# Side-chain swaps in a minibinder for a pyridoxamine 5'-phosphate oxidase family protein

The target was a pyridoxamine 5'-phosphate oxidase family protein from Bacillota.

Target sequence: MLTKKFKETLEYEGSVSLTSWGSDNHPHVTGTWISYLHLTNDERILAPAAGMHYLEEDIKVNDTIYLMLGVREVEGKNGYQGIGFRVSAKAKLISSGPDYAMMKEKYPFLRAVLELTPLEVEQLL

Starting binder sequence: MTELEVLLAFNLRNMKAFAKSLLEMRKEHGFAAEGARLGLEELKAVNKSIASALAPEASDADLQAVFKEYDEYAEREFQEIMGGQS

The predicted pose of the binder on its target:
């Protein structure tokens, strides 16, 4: 599912936009940093959730979200200096277990861990 | 181009790609046109905060220019979606 280029992208810092919808009539966008993302061996993406209140409400109704990220350091399409991806994923907030414990140690400020299970990866740039 | 100009240009290109993707998701998932416009504003707010952190040497004027261009792009793409009366 996750390509070598996608994993290379995660080695650099950049913005991450998370889009959710379902709790009302419009999408909600929140952000994080690539440096906060943890890629598991079984290709799940973990992120600390400290805010993300609309996302939390949205995923109770529709647990599919979009993650969009990009960095300048990796070459994208047609030789462009910069790459970007959209990932559709199933989202869950977890508050216990080994993934939670590991993330809480790294990011003591988190109230939960956002667990993303990728469904589709599209290179945008 | 200066390093700052390169960073701001990439940020703008990235935001445009994200905005286009968000508008396409509206068609796929059927949320209201007004909702899509609100989503584009939230996307701008997120990326404005991140752009400030990644390019701390950028002046307010530099950032304003980037986000003005984003606003024009987002409005044009939004109107293309809404202009389809068929």
């Amino acid at each position: 599912m996750l390509t070598k280029k996608f994993k290379e992208t995660l080695e650099y810092e950049g913005s991450v936009s998370l889009t959710s919808w379902g709790s009302d009539n419009h999408p909600h966008v929140t952000g994080t940093w690539i440096s906060y993302l943890h890629l598991t061996n079984d290709e799940r993406i973990l992120a600390p959730a400290a805010g993300m209140h609309y996302l939390e409400e949205d995923i109770k109704v529709n647990d599919t979200i979009y993650l969009m990220l990009g960095v300048r350091e990796v070459e994208g399409k047609n030789g462009y200096q910069g790459i970007g991806f959209r990932v559709s994923a199933k989202a869950k907030l977890i508050s216990s277990g080994p993934d939670y414990a590991m993330m809480k140690e790294k990011y003591p400020f988190l109230r939960a861990v956002l667990e993303l299970t990728p469904l589709e990866v599209e290179q945008l740039l | 181009m200066t390093e700052l100009e390169v960073l701001l240009a990439f940020n703008l290109r990235n935001m445009k790609a994200f905005a286009k993707s968000l508008l396409e998701m509206r068609k796929e998932h059927g949320f209201a046109a007004e909702g899509a416009r609100l989503g584009l504003e939230e996307l701008k707010a997120v990326n404005k905060s991140i752009a400030s952190a990644l390019a701390p040497e950028a002046s307010d004027a530099d950032l304003q220019a980037v986000f003005k261009e984003y606003d024009e792009y987002a409005e044009r793409e939004f109107q293309e979606i809404m202009g389809g009366q068929s």

All structures and binding changes described here were predicted by computation, not observed in experiments.

## 1. p.Phe18Met

The first candidate carried p.Phe18Met in binder helix 1, replacing a ring that rested against target Met68, Leu69 and Leu124. Predicted binding was weaker, and the starting design remained the current lead. The candidate could not be placed reliably on the target, so no contacts were available to explain the result.

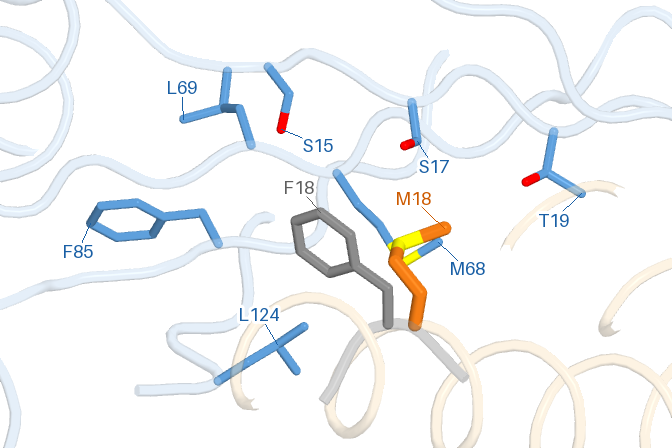
The p.Phe18Met swap overlaid on the earlier pose, with the old side chain gray, the new one orange and target residues, including Met68, Leu69 and Leu124, blue. Each close-up shows one of several predicted models, with close polar atoms joined by dashes; the discussion ignores those that don't recur across predictions.

## 2. p.Ser21Met

Binder Ser21, in helix 1, formed a hydrogen bond with target Arg86. The swap p.Ser21Met was computed to be unfavorable and was dropped. Methionine is larger and lacks serine's hydroxyl, but the modelled complex was too uncertain to show whether either difference mattered.

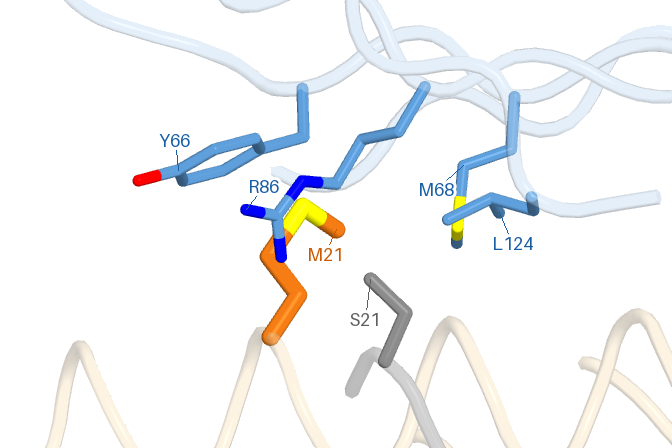
The p.Ser21Met swap overlaid on the earlier pose, near target Tyr66, Met68, Arg86 and Leu124.

## 3. p.Ile50His

In binder helix 2, p.Ile50His replaced a nonpolar residue touching target Ser15 and Trp33. Predicted affinity increased, and this candidate became the current lead.

The histidine kept both neighbors, hydrogen-bonded to Ser15 and reached target Gly31 and Thr32. A flat ring with polar nitrogens probably suited a site offering both a hydroxyl and an aromatic surface. The binder also shifted, changing contacts along helix 1.

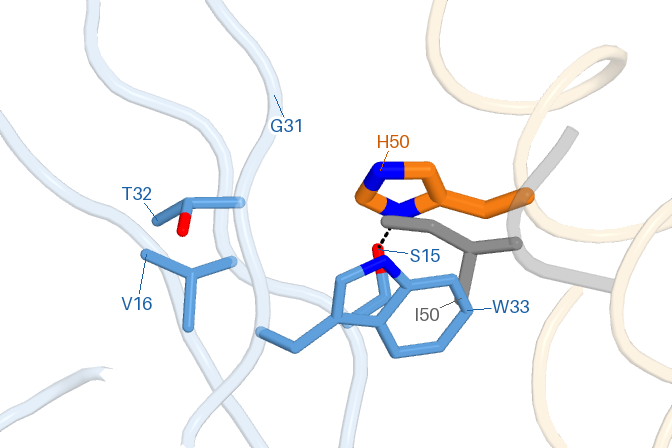
The p.Ile50His swap beside target Ser15, Gly31, Thr32 and Trp33.

## 4. p.Phe18Met alongside His50

The swap p.Phe18Met was next made in the current lead, where binder Phe18 now lay against target Thr19, Val29 and Met68. Predicted binding was much stronger, and the swap was carried forward with His50.

Met18 touched target Met68 and Leu69. The binder moved again, bringing its Leu7 against target Arg72 and its Phe10 against target Val71 and Arg72. Since the same swap had been unfavorable in the first candidate, its value evidently depended on His50. The flexible chain may have fitted only the arrangement that histidine allowed.

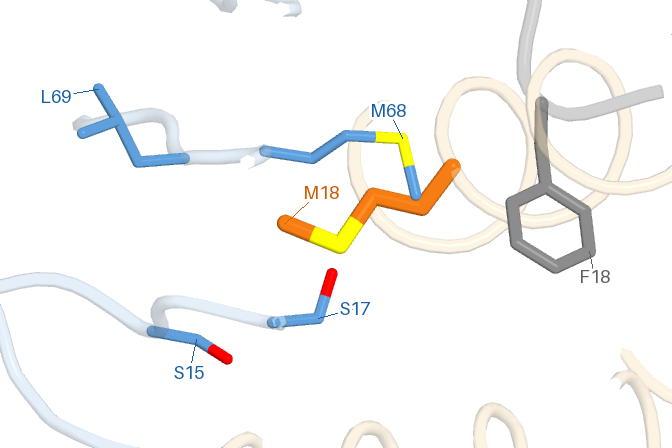
The p.Phe18Met swap near target Met68 and Leu69, with the old binder overlaid on the new pose.

## 5. p.Phe10Val and p.Phe31Gln

This candidate combined p.Phe10Val in helix 1 with p.Phe31Gln in the binder's loop. Phe10 had contacted target Gly70, Val71, Arg72, Gly82, Ile83 and Leu125, while Phe31 had met target Trp21, Asn25 and Pro27. Predicted affinity decreased sharply, and neither swap was kept.

Val10 reached only target Arg72, Gln81 and Gly82, and Gln31 lost target Pro27. Reduced aromatic packing was a likely cause, although the cost could not be divided between the swaps.

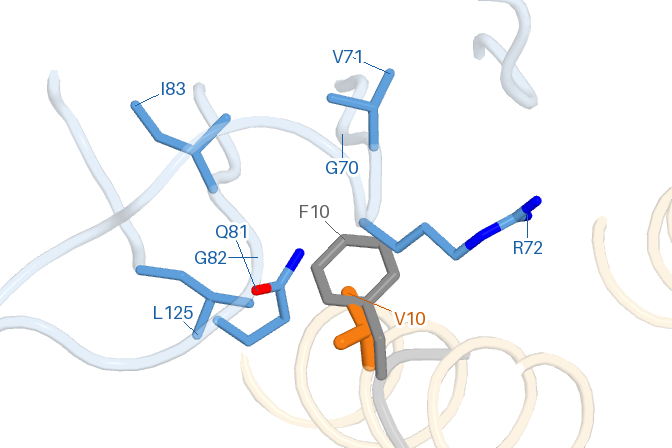
The p.Phe10Val swap among target Gly70, Val71, Arg72, Gln81 and Gly82.

## 6. p.Val6Lys

The swap p.Val6Lys put a positive charge in helix 1, where valine had leaned on target Arg72. Predicted binding was essentially unchanged, so the current lead stood. The lysine only grazed Arg72, and its flexibility may have kept the like charges apart.

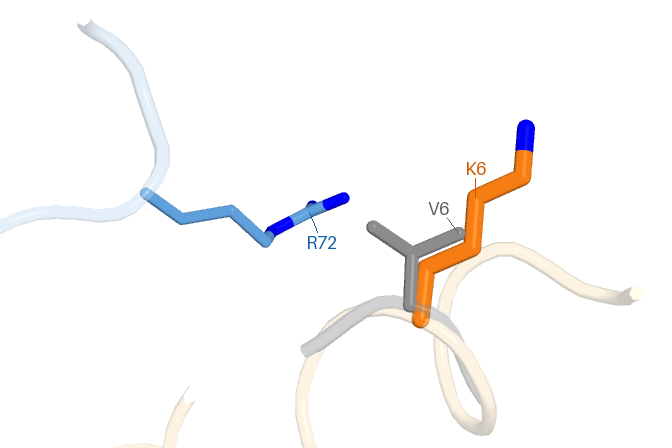
The p.Val6Lys swap beside target Arg72.

## 7. p.His50Thr

In helix 2, p.His50Thr replaced the ring that hydrogen-bonded to target Ser15 and lay along target Gly31, Thr32 and Trp33. The swap was predicted to weaken binding greatly, and histidine was retained.

Threonine still touched Ser15 and Trp33 but, like the original isoleucine, lacked the hydrogen bond and the contacts with Gly31 and Thr32. Polarity alone therefore seemed insufficient without histidine's reach and shape.

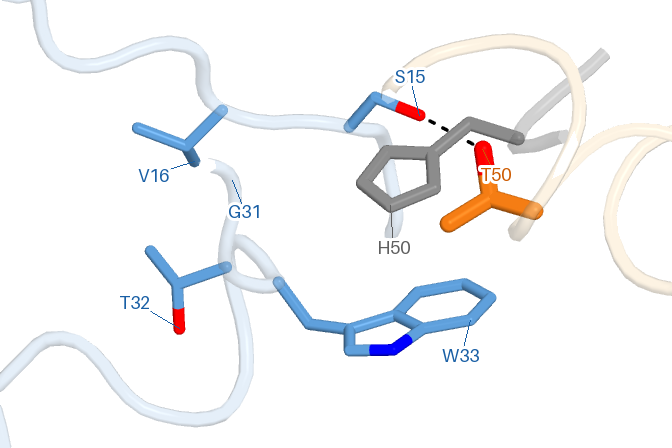
The p.His50Thr swap beside target Ser15, Gly31, Thr32 and Trp33.

## 8. p.Arg13Val and p.Phe31Val

Here p.Arg13Val replaced a helix 1 residue hydrogen-bonded to the backbone of target Gln81, and p.Phe31Val replaced the loop ring against target Trp21, Asn25 and Pro27. The pair was computed to be strongly unfavorable and was discarded.

In a shifted pose, Val13 touched target Leu124 and Leu125, while Val31 kept only Trp21. Binder Lys20 formed a salt bridge with target Glu122 but also approached the like charge of target Arg86. The lost hydrogen bond, reduced loop packing and repositioning could all have contributed.

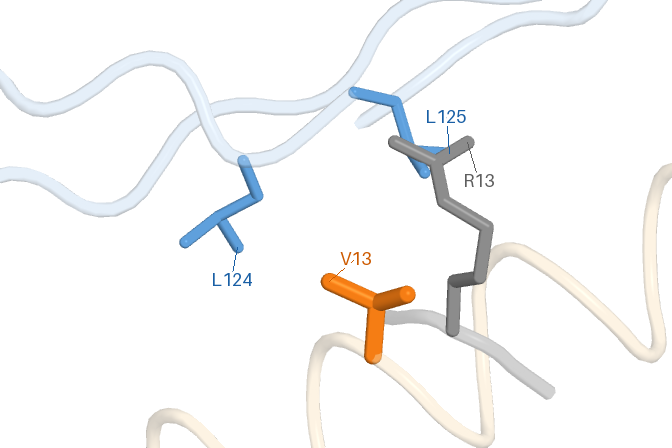
The p.Arg13Val swap near target Leu124 and Leu125, with the old binder overlaid on the new pose.

## 9. p.Phe31Leu

The swap p.Phe31Leu changed only the loop residue facing target Trp21, Asn25 and Pro27. Predicted binding was much weaker, so phenylalanine stayed.

Leucine touched the same residues, so the local contacts alone did not explain the result. However, the binder moved, and its Leu7 and Phe10 both left target Arg72. The flat ring at position 31 may have helped seat the whole binder in a way that a branched chain could not.

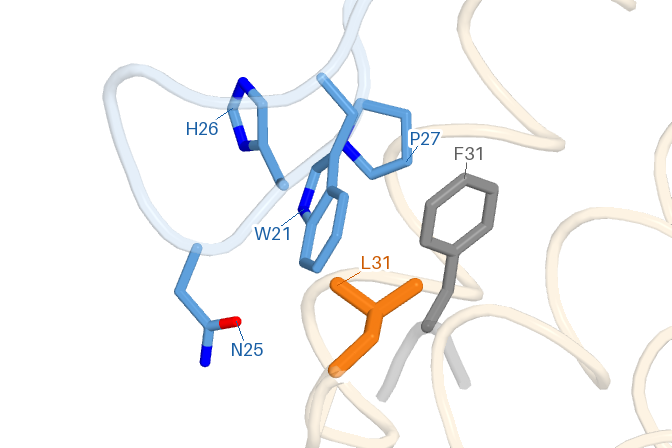
The p.Phe31Leu swap near target Trp21, Asn25, His26 and Pro27.

## 10. p.Phe10Ser

In helix 1, p.Phe10Ser replaced the ring spanning target Gly70, Val71, Arg72, Gly82, Ile83 and Leu125. A large decrease in predicted affinity followed, and the swap was set aside.

Serine retained only Arg72. Glycines leave backbone exposed for a broad ring to cover, which probably explained why neither serine nor the earlier valine reproduced phenylalanine's packing.

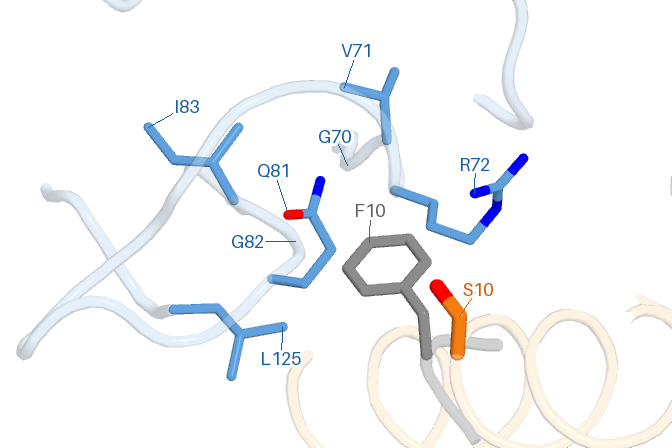
The p.Phe10Ser swap among target Gly70, Val71, Arg72, Gly82, Ile83 and Leu125.

## 11. p.Arg26Leu and p.Ala32Thr

This candidate paired p.Arg26Leu in helix 1 with p.Ala32Thr in the loop. Binder Arg26 had no persistent target partner, and Ala32 only brushed target Asn25. Together the swaps were predicted to strengthen binding, and both joined the current lead.

Leu26 settled against target Pro27. Thr32 packed against Asn25 and hydrogen-bonded to it through both backbone and side chain. Nearby, binder Ser21 gained a backbone hydrogen bond to target Arg86, although binder Glu28 lost its bond to target Tyr66. Nonpolar cover for the proline and polar pairing with the asparagine were both plausible benefits, but neither swap was tested alone.

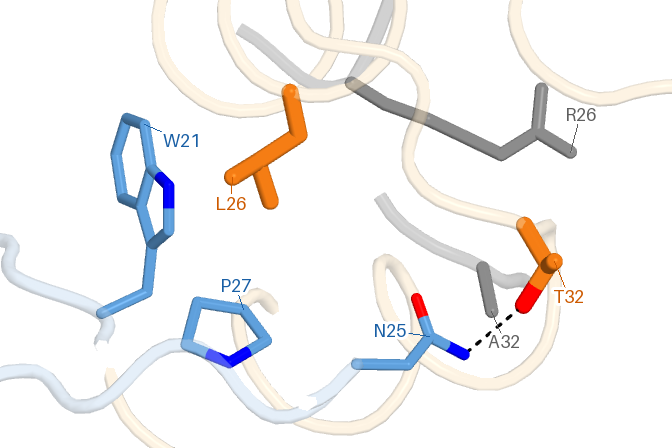
The p.Ala32Thr and p.Arg26Leu swaps near target Trp21, Asn25 and Pro27.

## 12. p.Met25Glu

Binder Met25, in helix 1, lay against target Thr19, Trp21, Tyr66 and Arg86. With p.Met25Glu, predicted affinity stayed about the same, and the swap was not adopted.

Glutamate formed a salt bridge with Arg86 and a hydrogen bond with Tyr66. It no longer touched Thr19 or Trp21, however, and binder His29 lost its hold on Tyr66. The gains and losses appeared to cancel.

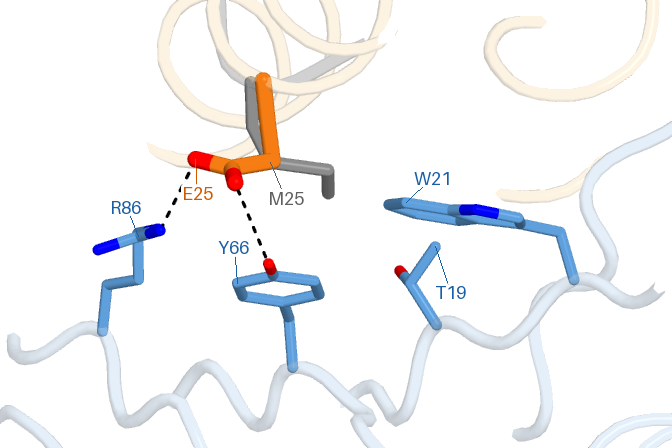
The p.Met25Glu swap among target Thr19, Trp21, Tyr66 and Arg86.

## 13. p.Leu22Ser and p.Val46Met

The swaps p.Leu22Ser in helix 1 and p.Val46Met in helix 2 replaced residues touching target Thr19 and Gly31, respectively. The combination was computed to be roughly neutral, leaving the current lead in place.

Ser22 made only glancing contact with target Met68, whereas Met46 extended across target Ser17, Val29 and Gly31. Added packing may have offset lost packing, or neither swap may have mattered much.

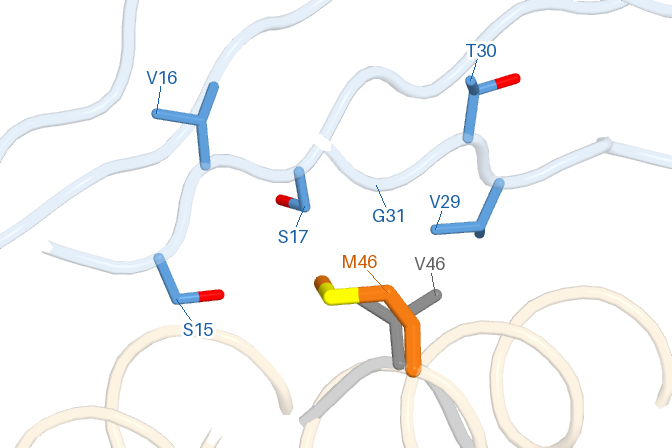
The p.Val46Met swap near target Ser17, Val29 and Gly31.

## 14. p.Arg13Ala and p.Asn14Leu

Adjacent helix 1 residues were changed by p.Arg13Ala and p.Asn14Leu. Arg13 had hydrogen-bonded to the backbone of target Gln81, and Asn14 had touched target Leu125. Predicted binding hardly changed, and the pair was not carried forward.

Ala13 skimmed target Tyr80 and Leu125, while Leu14 met target Gly70 and Leu125. The arginine's hydrogen bond thus seemed dispensable, at least with leucine next door.

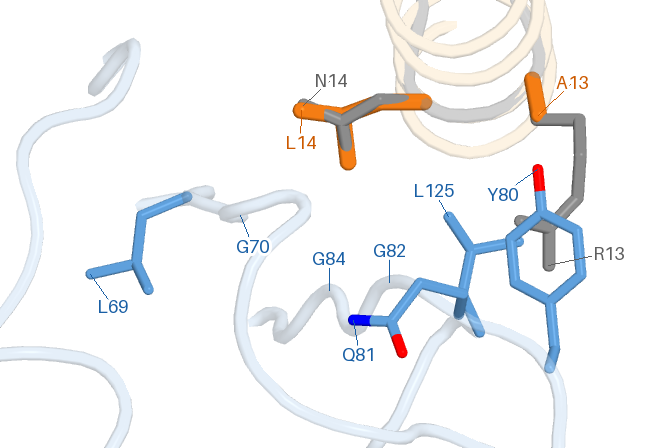
The p.Asn14Leu and p.Arg13Ala swaps near target Gly70, Tyr80, Gln81 and Leu125.

## 15. p.Glu3Asp

Near the start of helix 1, p.Glu3Asp shortened an acidic side chain that scarcely reached target Arg72. Predicted affinity held steady, and glutamate was kept. Aspartate had no consistent target contact, suggesting that this peripheral position contributed little.

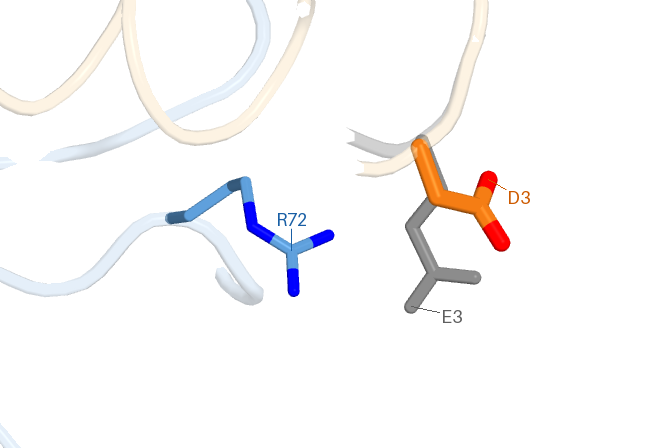
The p.Glu3Asp swap with target Arg72.

## 16. p.Phe31Tyr and p.Leu54Asn

The swap p.Phe31Tyr added a hydroxyl to the loop ring against target Trp21, Asn25 and Pro27, while p.Leu54Asn replaced a helix 2 residue resting on target Trp33. Predicted binding was weaker, and both were dropped.

Each new residue kept its predecessor's neighbors, but hydrogen bonds were lost between binder His29 and target Tyr66, and between the backbone of binder Ser21 and target Arg86. Added polarity may have suited these largely nonpolar patches less well, although neither swap could be singled out.

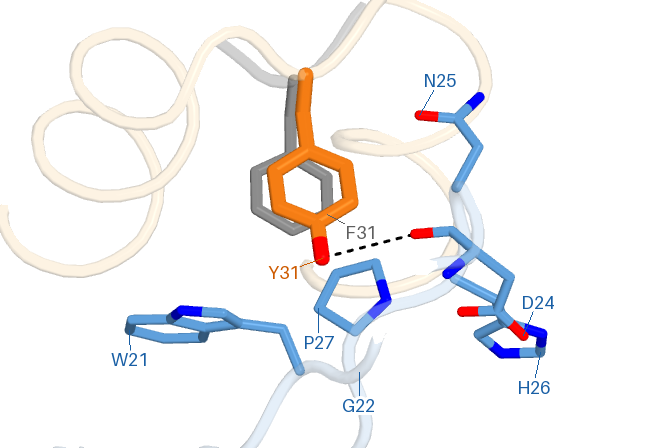
The p.Phe31Tyr swap near target Trp21, Asn25 and Pro27.

## The highest-ranked design

Candidate 11 ranked highest, carrying p.Phe18Met, p.Arg26Leu, p.Ala32Thr and p.Ile50His. Its predicted binding was much stronger than that of the starting design, and its interface was modelled with confidence.

Final binder sequence: MTELEVLLAFNLRNMKAMAKSLLEMLKEHGFTAEGARLGLEELKAVNKSHASALAPEASDADLQAVFKEYDEYAEREFQEIMGGQS

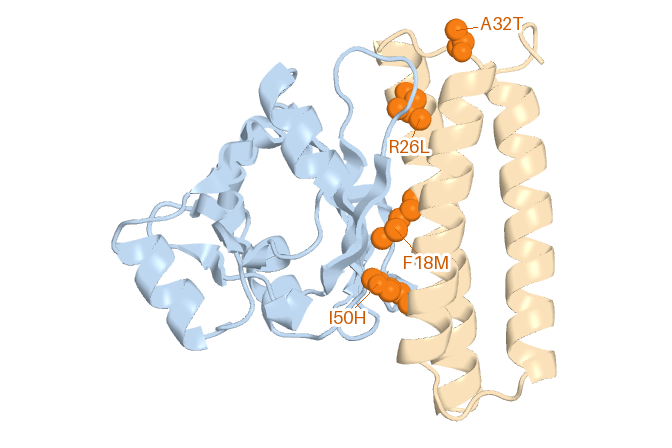
The whole final complex, with the target pale blue, the binder pale orange and the side chains that differ from the start as orange spheres.

## What the target wants from a binder

The predictions favored rings at three binder positions: phenylalanine at 10 over the target surface around Gly70 and Gly82, phenylalanine at 31 against target Trp21 and Pro27, and histidine at 50, bonded to target Ser15 beside Trp33. A single swap at each was enough to reduce predicted affinity greatly.

Around these anchors, the predictions favored flexible methionine at binder position 18 against target Met68 and Leu69, but only with His50 present. They also favored nonpolar leucine at 26 together with hydrogen-bonding threonine at 32, facing target Pro27 and Asn25, respectively. Binder positions 3, 6 and 25 tolerated the swaps tried, as did positions 13 with 14 and 22 with 46 in candidates 14 and 13.

The predictions argued against a small residue at binder position 10, methionine in place of the small, polar Ser21, and the branched isoleucine or threonine at 50. They also favored leaving Phe31 alone, since even nonpolar leucine, touching the same target residues, was computed to be a poor substitute.